Design review of a minibinder against ribosome-binding factor A

The target is ribosome-binding factor A from Bacteroidales, a bacterial protein that helps the small ribosomal subunit mature.

Target sequence: MENTRLNRIERLLQKELGDMFIHVSSTFKGTILSVSEVRISPDLSVAKAYISVFPQSQSEYVIETLKNSSRSIRYELGKRIKNQVRVIPELIFKLDETLDKLETIDRLLAIDRDAVNAAEENDSEPQKD

The starting design is a helical minibinder of 63 residues: QEKSVSELRFYLIFIRIMKGGQAVEAAENGDEEEYRKIMKEMKEMIKETMKKIEEQEKKEKAQ

Folding the sequences together gives this model.
């Protein structure tokens, strides 16, 4: 079944990327970086990996650096899964925005009366990259 | 244990990710002392890791 195959590949990618990230990031204190979800395109050519970053203040730098390193990360992923998939998908890294959206909403609700325009600056979706 | 060239290059990526993120945070907080400390640590870690990569590349090519 096509949905079963996509689900299997998504779980494989989430497990292997998650293991790679946890293993290497555990040697660094002060930053937590994990893979929260992987979604693969129906044609299996692209995988979106959603990344949780804590503290959130580091998230923009982390995601930008991951984007710039995506080919090297894909190479390492490929070495781990080459016997389980025919083609290693391209990796697109996105922030897991659940916490980010909550903080934005809190800012909008808590901003003082003169800071109304700040909300428009922070209404950035991942699509702007 | 000896890391492969590939593992060392992967680690190098994460030095930039993790220490770079911490440096940006320190800069945003106006903590110049912490920023300089983090940047010094990052440069040292990168230099050490690049040296290990060069040594490991020689070993792997000699095999």
């Amino acid at each position: 079944m096509e949905n079963t195959r996509l689900n299997r590949i998504e779980r494989l990618l989430q497990k292997e990327l998650g293991d790679m990230f946890i293993h290497v990031s555990s040697t660094f204190k002060g930053t937590i970086l994990s893979v929260s979800e992987v979604r693969i395109s129906p044609d299996l050519s692209v995988a979106k990996a959603y990344i949780s970053v804590f503290p959130q203040s580091q998230s923009e730098y982390v995601i930008e650096t991951l984007k710039n390193s995506s080919r090297s990360i894909r190479y390492e992923l490929g070495k781990r899964i080459k016997n389980q998939v025919r083609v290693i998908p391209e990796l697109i890294f996105k922030l897991d925005e659940t916490l980010d959206k909550l903080e934005t909403i809190d800012r909008l609700l808590a901003i003082d009366r003169d800071a109304v325009n700040a909300a428009e600056e922070n209404d950035s979706e991942p699509q702007k990259d | 244990q000896e890391k492969s060239v590939s593992e060392l290059r992967f680690y190098l990526i994460f030095i930039r990710i993790m220490k770079g993120g911490q440096a940006v945070e320190a800069a945003e907080n106006g903590d110049e002392e912490e920023y300089r400390k983090i940047m010094k640590e990052m440069k040292e870690m990168i230099k050490e890791t690049m040296k290990k990569i060069e040594e490991q590349e020689k070993k792997e090519k000699a095999q």

The site is mostly helical. It takes in target residues M20, F21, H23, V24 and T27, a loop from F28 to T31, the strand residue L33, and a stretch from P55 to R80 that includes Y61, V62, L66 and I73. All structures and binding outcomes here are computational predictions, and none comes from an assay.

Each variant is compared with the template, meaning the best design so far. Mutations are always in the binder, and its positions 6 to 28 lie in the first helix. The first template is the starting design, which has no reliable placement on the target.

The first variant carries I13L and M18T, at positions with no assignable contacts yet. It shows reduced predicted binding. It also fails to settle on the target, so no contact explains the decline, and both mutations are dropped.

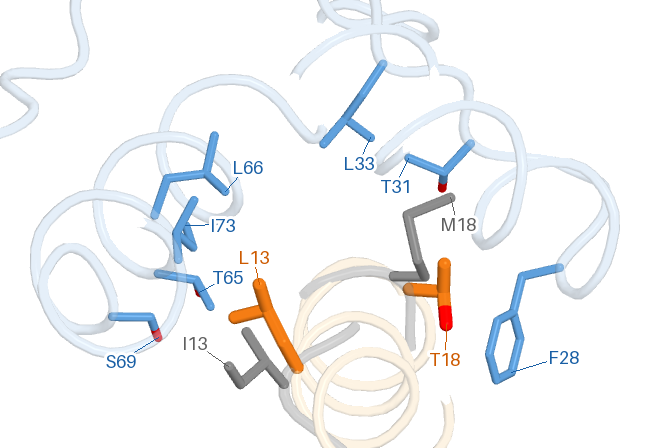
M18T and I13L are shown near target F28, T31, L33, L66 and I73, with old side chains gray, new ones orange and target residues blue. Dashes in these pictures mark polar contacts in a single prediction; a bond that most other predictions lack is treated as absent in the text.

Here E7D and M18I are examined, again on the starting design. Predicted binding is enhanced, and the variant becomes the template. The binder now has a defined pose, in which D7 forms a salt bridge with target R80 and I18 rests against target F28, T31 and L33. A charge pair and a compact hydrophobic side chain plausibly fix the helix at separate points, though their shares of the gain cannot be separated.

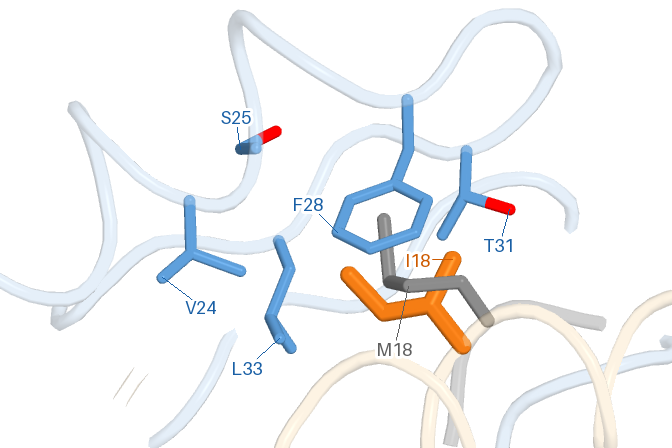
M18I is shown beside target V24, F28, T31 and L33.

Q1G changes a terminal residue with no lasting target contact, while I18L changes the side chain on target F28, T31 and L33. The pair likely makes a much looser binder, and the template stays. The pose becomes uncertain. Position 18 is the likelier cause: leucine matches isoleucine in size but branches farther from the backbone, which may not suit this patch.

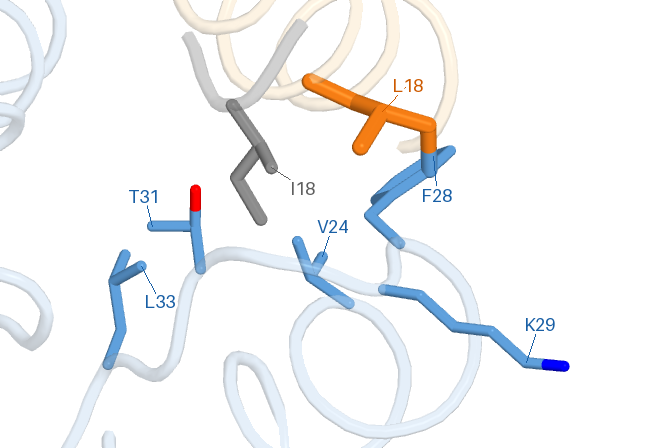
I18L is shown with target V24, F28, K29, T31 and L33.

F10R replaces a ring that lies against target M20, F21, V24, I73 and E76. Applied alone, it yields a far looser binder in the model and is discarded. No dependable pose remains. Arginine presumably cannot replace the ring's nonpolar packing, and it brings a positive charge close to target K79 and R80.

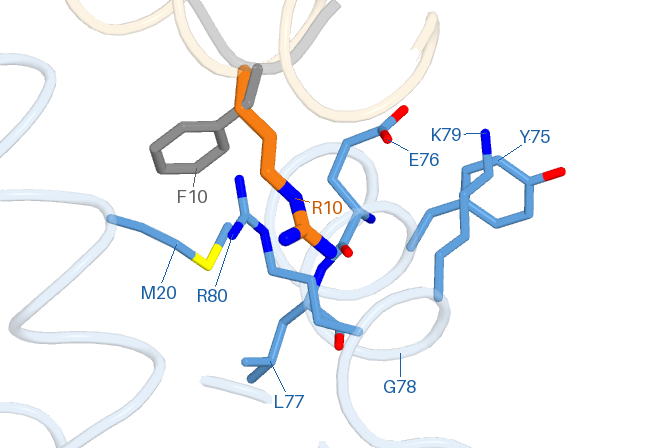
F10R is overlaid on the earlier pose, near target M20, E76, K79 and R80.

The next variant pairs F14Y with E25Q. Binder F14 sits among target F21, V24, L33, L66 and I73, and binder E25 hydrogen-bonds to target S57 and Q58. With both mutations present, the binder's hold is expected to loosen sharply, so neither is kept. The model cannot place this variant with confidence. Tyrosine may push a hydroxyl into nonpolar surroundings, and glutamine may accept hydrogen bonds less well than glutamate.

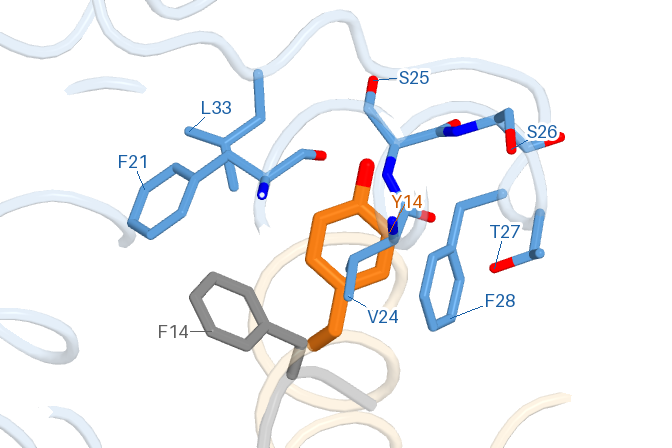
F14Y is overlaid on the earlier pose, beside target F21, V24, F28 and L33.

Q1F and I18A alter the free terminus and the isoleucine on target F28, T31 and L33. This variant shows greatly reduced predicted binding and is set aside. It has no settled pose. Alanine is probably too short to fill the space isoleucine occupies, although Q1F is not tested separately.

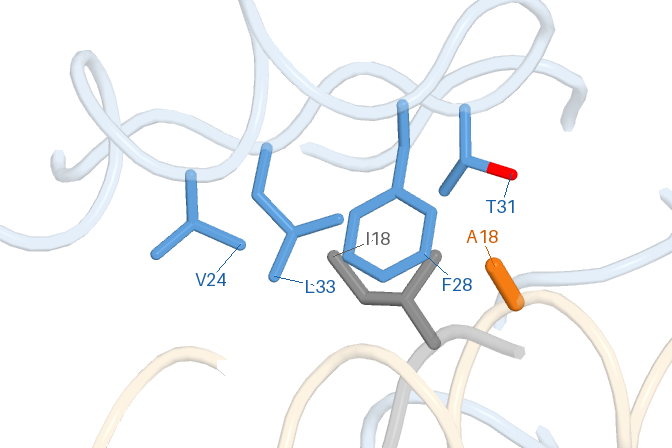
I18A is shown with target V24, F28, T31 and L33.

Here D7E, K19Y and M45K are examined together. D7 pairs with target R80, while K19 and the second helix's M45 both lean on target F28. Predicted binding is diminished, and the template stands. Y19 still reaches F28, but E7 and K45 make no persistent contact. The lost salt bridge and the lost methionine packing could each contribute, and keeping the negative charge at position 7 does not preserve the pairing here.

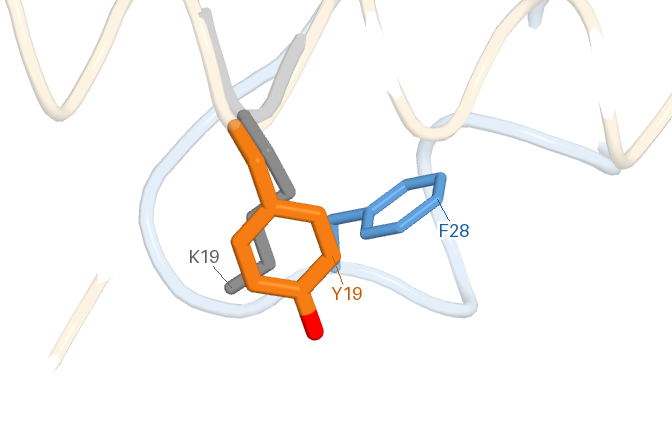
K19Y is shown next to target F28.

G21A adds a methyl group where glycine only grazes target Q58, Y61 and V62. It likely makes a tighter binder and is carried forward. A21 now packs against Q58 and Y61. The methyl appears to fill a small gap, and alanine also favors a helix more than glycine does.

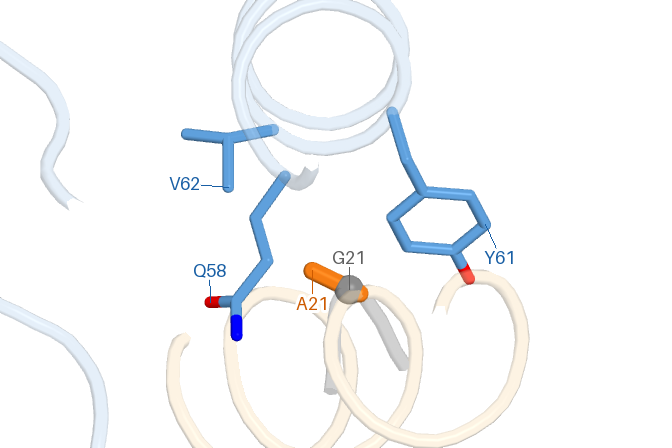
G21A is shown facing target Q58, Y61 and V62.

S6D replaces a serine that hydrogen-bonds to target E76, and G20A replaces a glycine that just brushes target Y61. Applied together, they yield a much looser predicted binder and are not retained. The placement becomes unreliable. Aspartate may be repelled by E76, or position 20 may lack room for a methyl group.

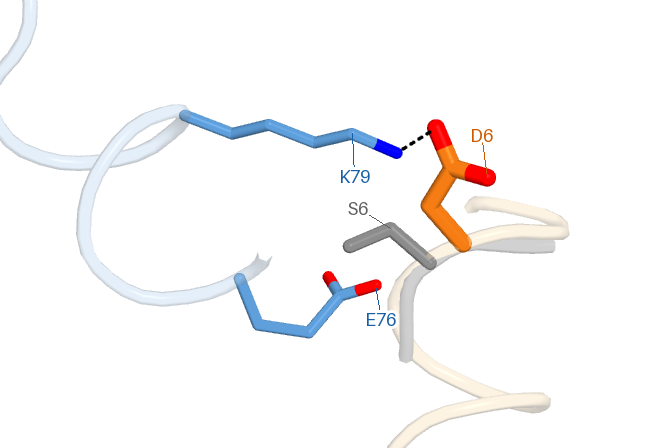
S6D is shown with target E76 and K79.

Y11E and F14M replace two aromatic residues, Y11 on target F28 and F14 on target F21, V24, L33 and L66. Provided both are present, the binder's hold is predicted to tighten, and this becomes the template. E11 lies against target V24, and M14 keeps F21, V24 and L66 but not L33. Binder F10 also loses touch with target E76. Flexible methionine may let the helix seat more comfortably, but the contacts do not clearly explain the gain or assign it to either mutation.

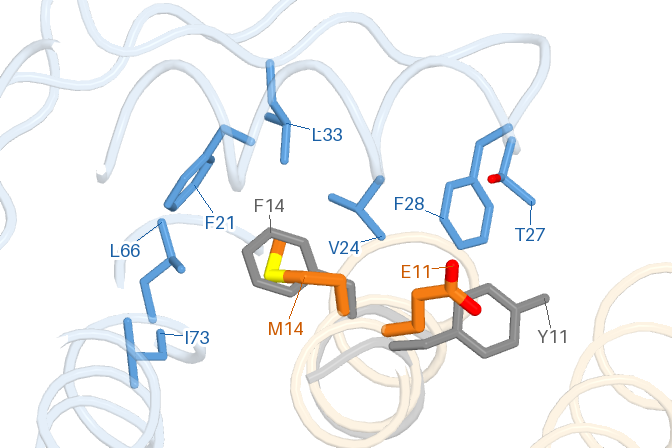
F14M and Y11E are shown among target F21, V24, F28, L33 and L66.

F10N, E11R and E25D come together. F10 covers target M20, F21, V24 and I73, E11 touches target V24, and E25 bonds to target S57 and Q58. The variant shows far weaker predicted binding and is dropped. Its pose is unresolved. Loss of the ring is a likely cause, given F10R, though the charge reversal at 11 and the shorter acid at 25 may add to it.

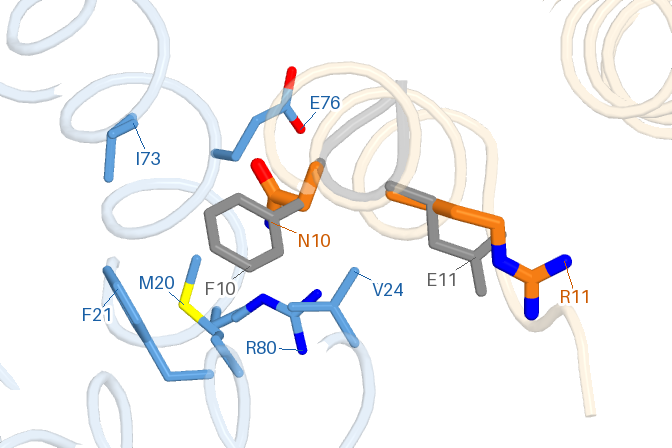
F10N and E11R are overlaid on the earlier pose, near target M20, F21, V24, I73 and R80.

Here I17E and M45V are examined. I17 rests on target V62, T65 and L66, and M45 on target F28. Predicted binding is greatly diminished, leaving the template unchanged. The binder no longer docks in a definite way. Burying a carboxylate against valine and leucine should be costly, and the shorter V45 may not reach F28.

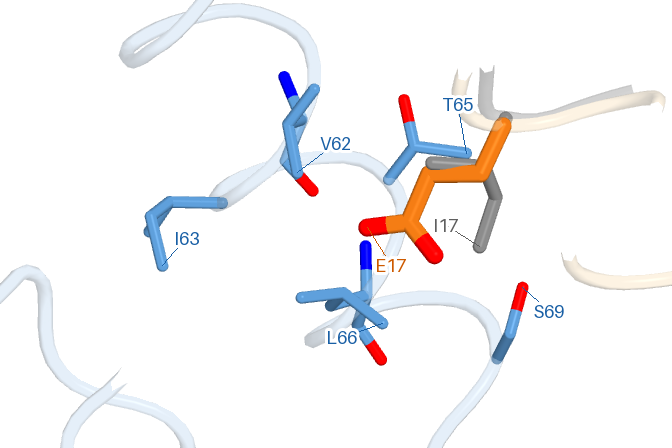
I17E is overlaid on the earlier pose, beside target V62, T65, L66 and S69.

R16P, E28R and K37R affect the margins: binder R16 only skims target Y61, and binder E28 and the second helix's K37 have no stable target contact. The set likely makes a tighter binder, and all three are kept. P16 still skims Y61, binder R28 lightly touches target S57, and R37 stays clear. Binder I13 loses target I73, and M14 loses target F21. These contacts do not account for the gain, which is unexpected because proline usually disturbs a helix.

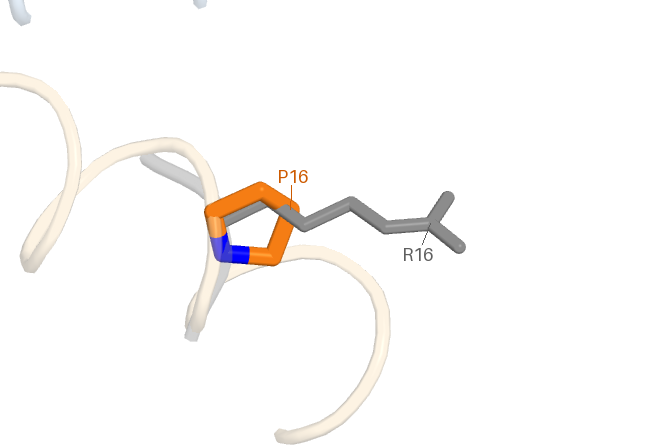
R16P is shown, with no target residue close enough to be drawn.

F10M and I18N change the ring on target M20, F21, V24 and I73 and the isoleucine on target F28, T31 and L33. They yield a far looser binder in the prediction and are rejected. M10 retains only M20 and F21, and N18 only F28. Elsewhere M14 trades target L66 for F21, K19 leaves F28, and Q22 loses its hydrogen bond to T31. New contacts, I13 with target I73 and the P16 backbone with target Y61, do not compensate. The helix seems to shift when both hydrophobic anchors are weakened.

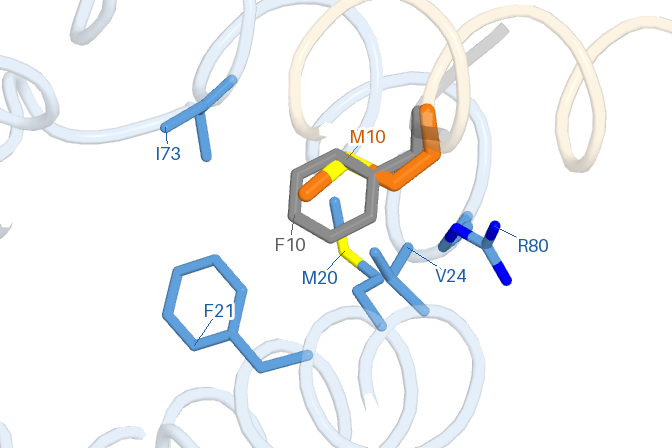
F10M is shown with target M20, F21, V24, I73 and R80.

A21L enlarges the alanine that meets target Q58 and Y61. With it present, the binder's hold is expected to loosen markedly, so alanine stays. L21 touches the same residues, but binder I17 loses target V62 and L66, and E11 moves from target V24 to T27. Leucine probably props the helix away from the surface, spoiling packing a turn away.

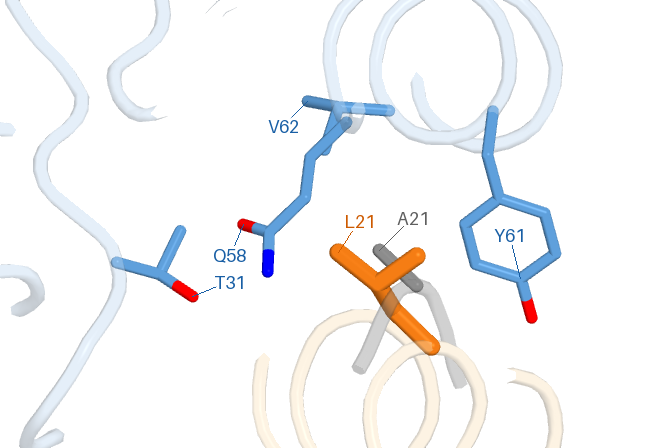
A21L is shown with target T31, Q58, Y61 and V62.

I15L alters a contact with target F28, and A21E replaces the alanine on target Q58 and Y61. The variant shows strongly reduced predicted binding and is not kept. L15 stays on F28, and E21 reaches target V62 as well as Q58 and Y61. Binder E11 leaves target V24 for T27 and H23, hydrogen-bonding to the latter, while K19 loses F28 and E25 no longer packs on Q58. The resemblance to A21L suggests that bulk at 21 again displaces the helix.

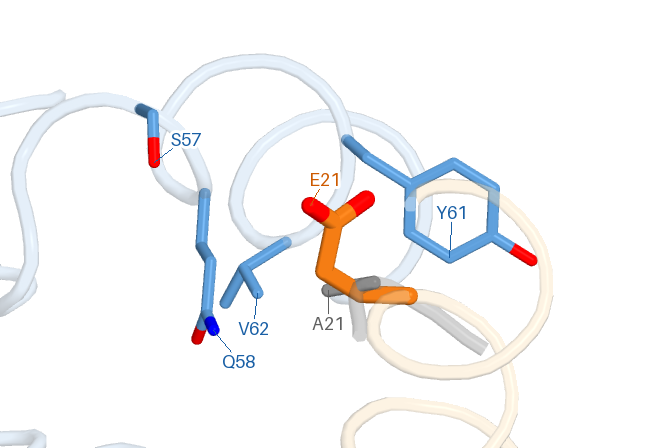
A21E is shown with target S57, Q58, Y61 and V62.

Here E11Q, I17M and I18V are examined. E11 touches target V24, I17 touches V62, T65 and L66, and I18 touches F28, T31 and L33. Predicted binding is diminished, and the template remains. Q11 adds a hydrogen bond to target T27, M17 keeps the isoleucine's partners, and M14 gains target F28, but V18 falls short of L33. That missing reach is a plausible cause, though it is not isolated.

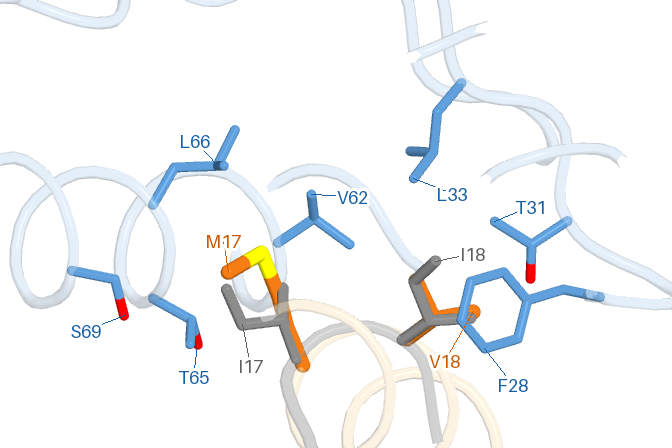
I17M and I18V are shown with target F28, T31, L33, V62, T65 and L66.

K3H changes a loop residue lying on target H23, and E11L changes the glutamate on target V24. Together they likely make the binder neither tighter nor looser, and the template is retained. H3 hardly meets H23, while L11 spreads over target V24, T27 and F28. The effects may cancel, or both positions may matter little.

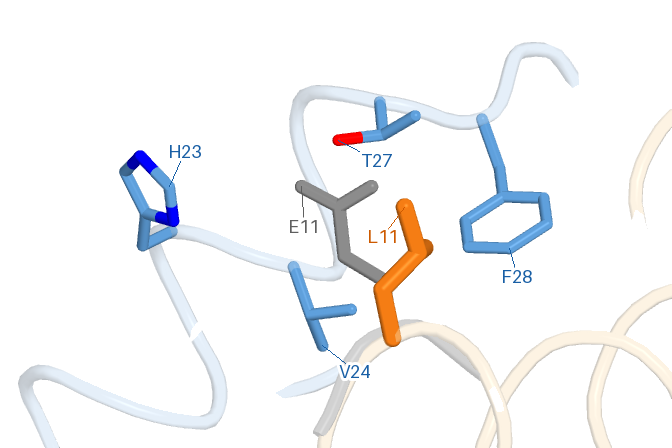
E11L is shown with target H23, V24, T27 and F28.

F10Y adds a hydroxyl to the ring on target M20, F21, V24 and I73, and I17N puts an amide where isoleucine meets target V62, T65 and L66. They yield a much looser predicted binder and are discarded. No trustworthy pose is found. Both bring polar groups onto largely nonpolar surface, so either could be responsible.

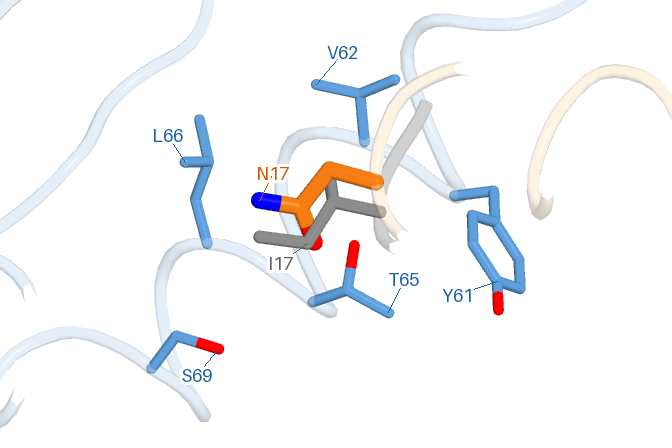
I17N is overlaid on the earlier pose, beside target Y61, V62, T65, L66 and S69.

The best design carries E7D, Y11E, F14M, R16P, M18I, G21A, E28R and K37R. It has a confidently modelled interface and is predicted to bind far better than the start.

Final sequence: QEKSVSDLRFELIMIPIIKGAQAVEAARNGDEEEYRRIMKEMKEMIKETMKKIEEQEKKEKAQ

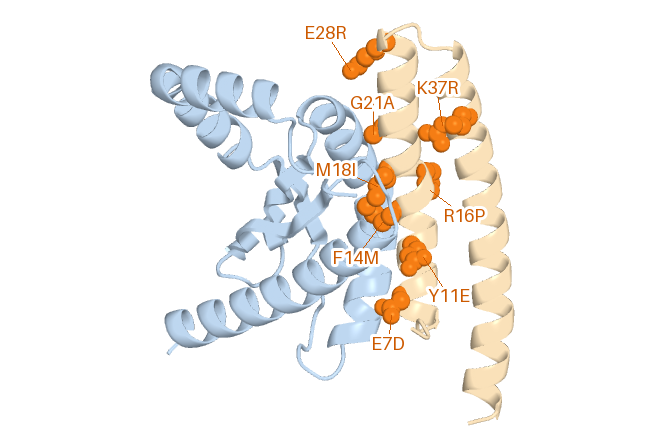
The final complex is shown with the target pale blue, the binder pale orange and the side chains that differ from the start as orange spheres.

For this target, the predictions favor a hydrophobic stripe along the binder's first helix. They favor phenylalanine at 10 against target M20, F21, V24 and I73, methionine at 14 against V24 and L66, and a nonpolar side chain such as isoleucine at 17 against V62, T65 and L66. At 18 they favor isoleucine, which spans target F28, T31 and L33. Position 21 does best with alanine, enough to meet target Q58 and Y61 without crowding them. Binder I15, K19 and M45 add packing around target F28.

Toward the ends of that stripe, the favored design uses polar contacts: binder S6 and D7 with target R80, Q22 with T31 and the K29 backbone, and E25 with S57 and Q58. Position 11 appears more tolerant, and the value of P16, R28 and R37 is unexplained. The predictions argue against polar or charged side chains at 10, 17 and 18, against shortening or reshaping I18, and against bulk at 21. Only F10R, G21A and A21L are tested alone, so the other preferences rest on combined mutations and are less certain.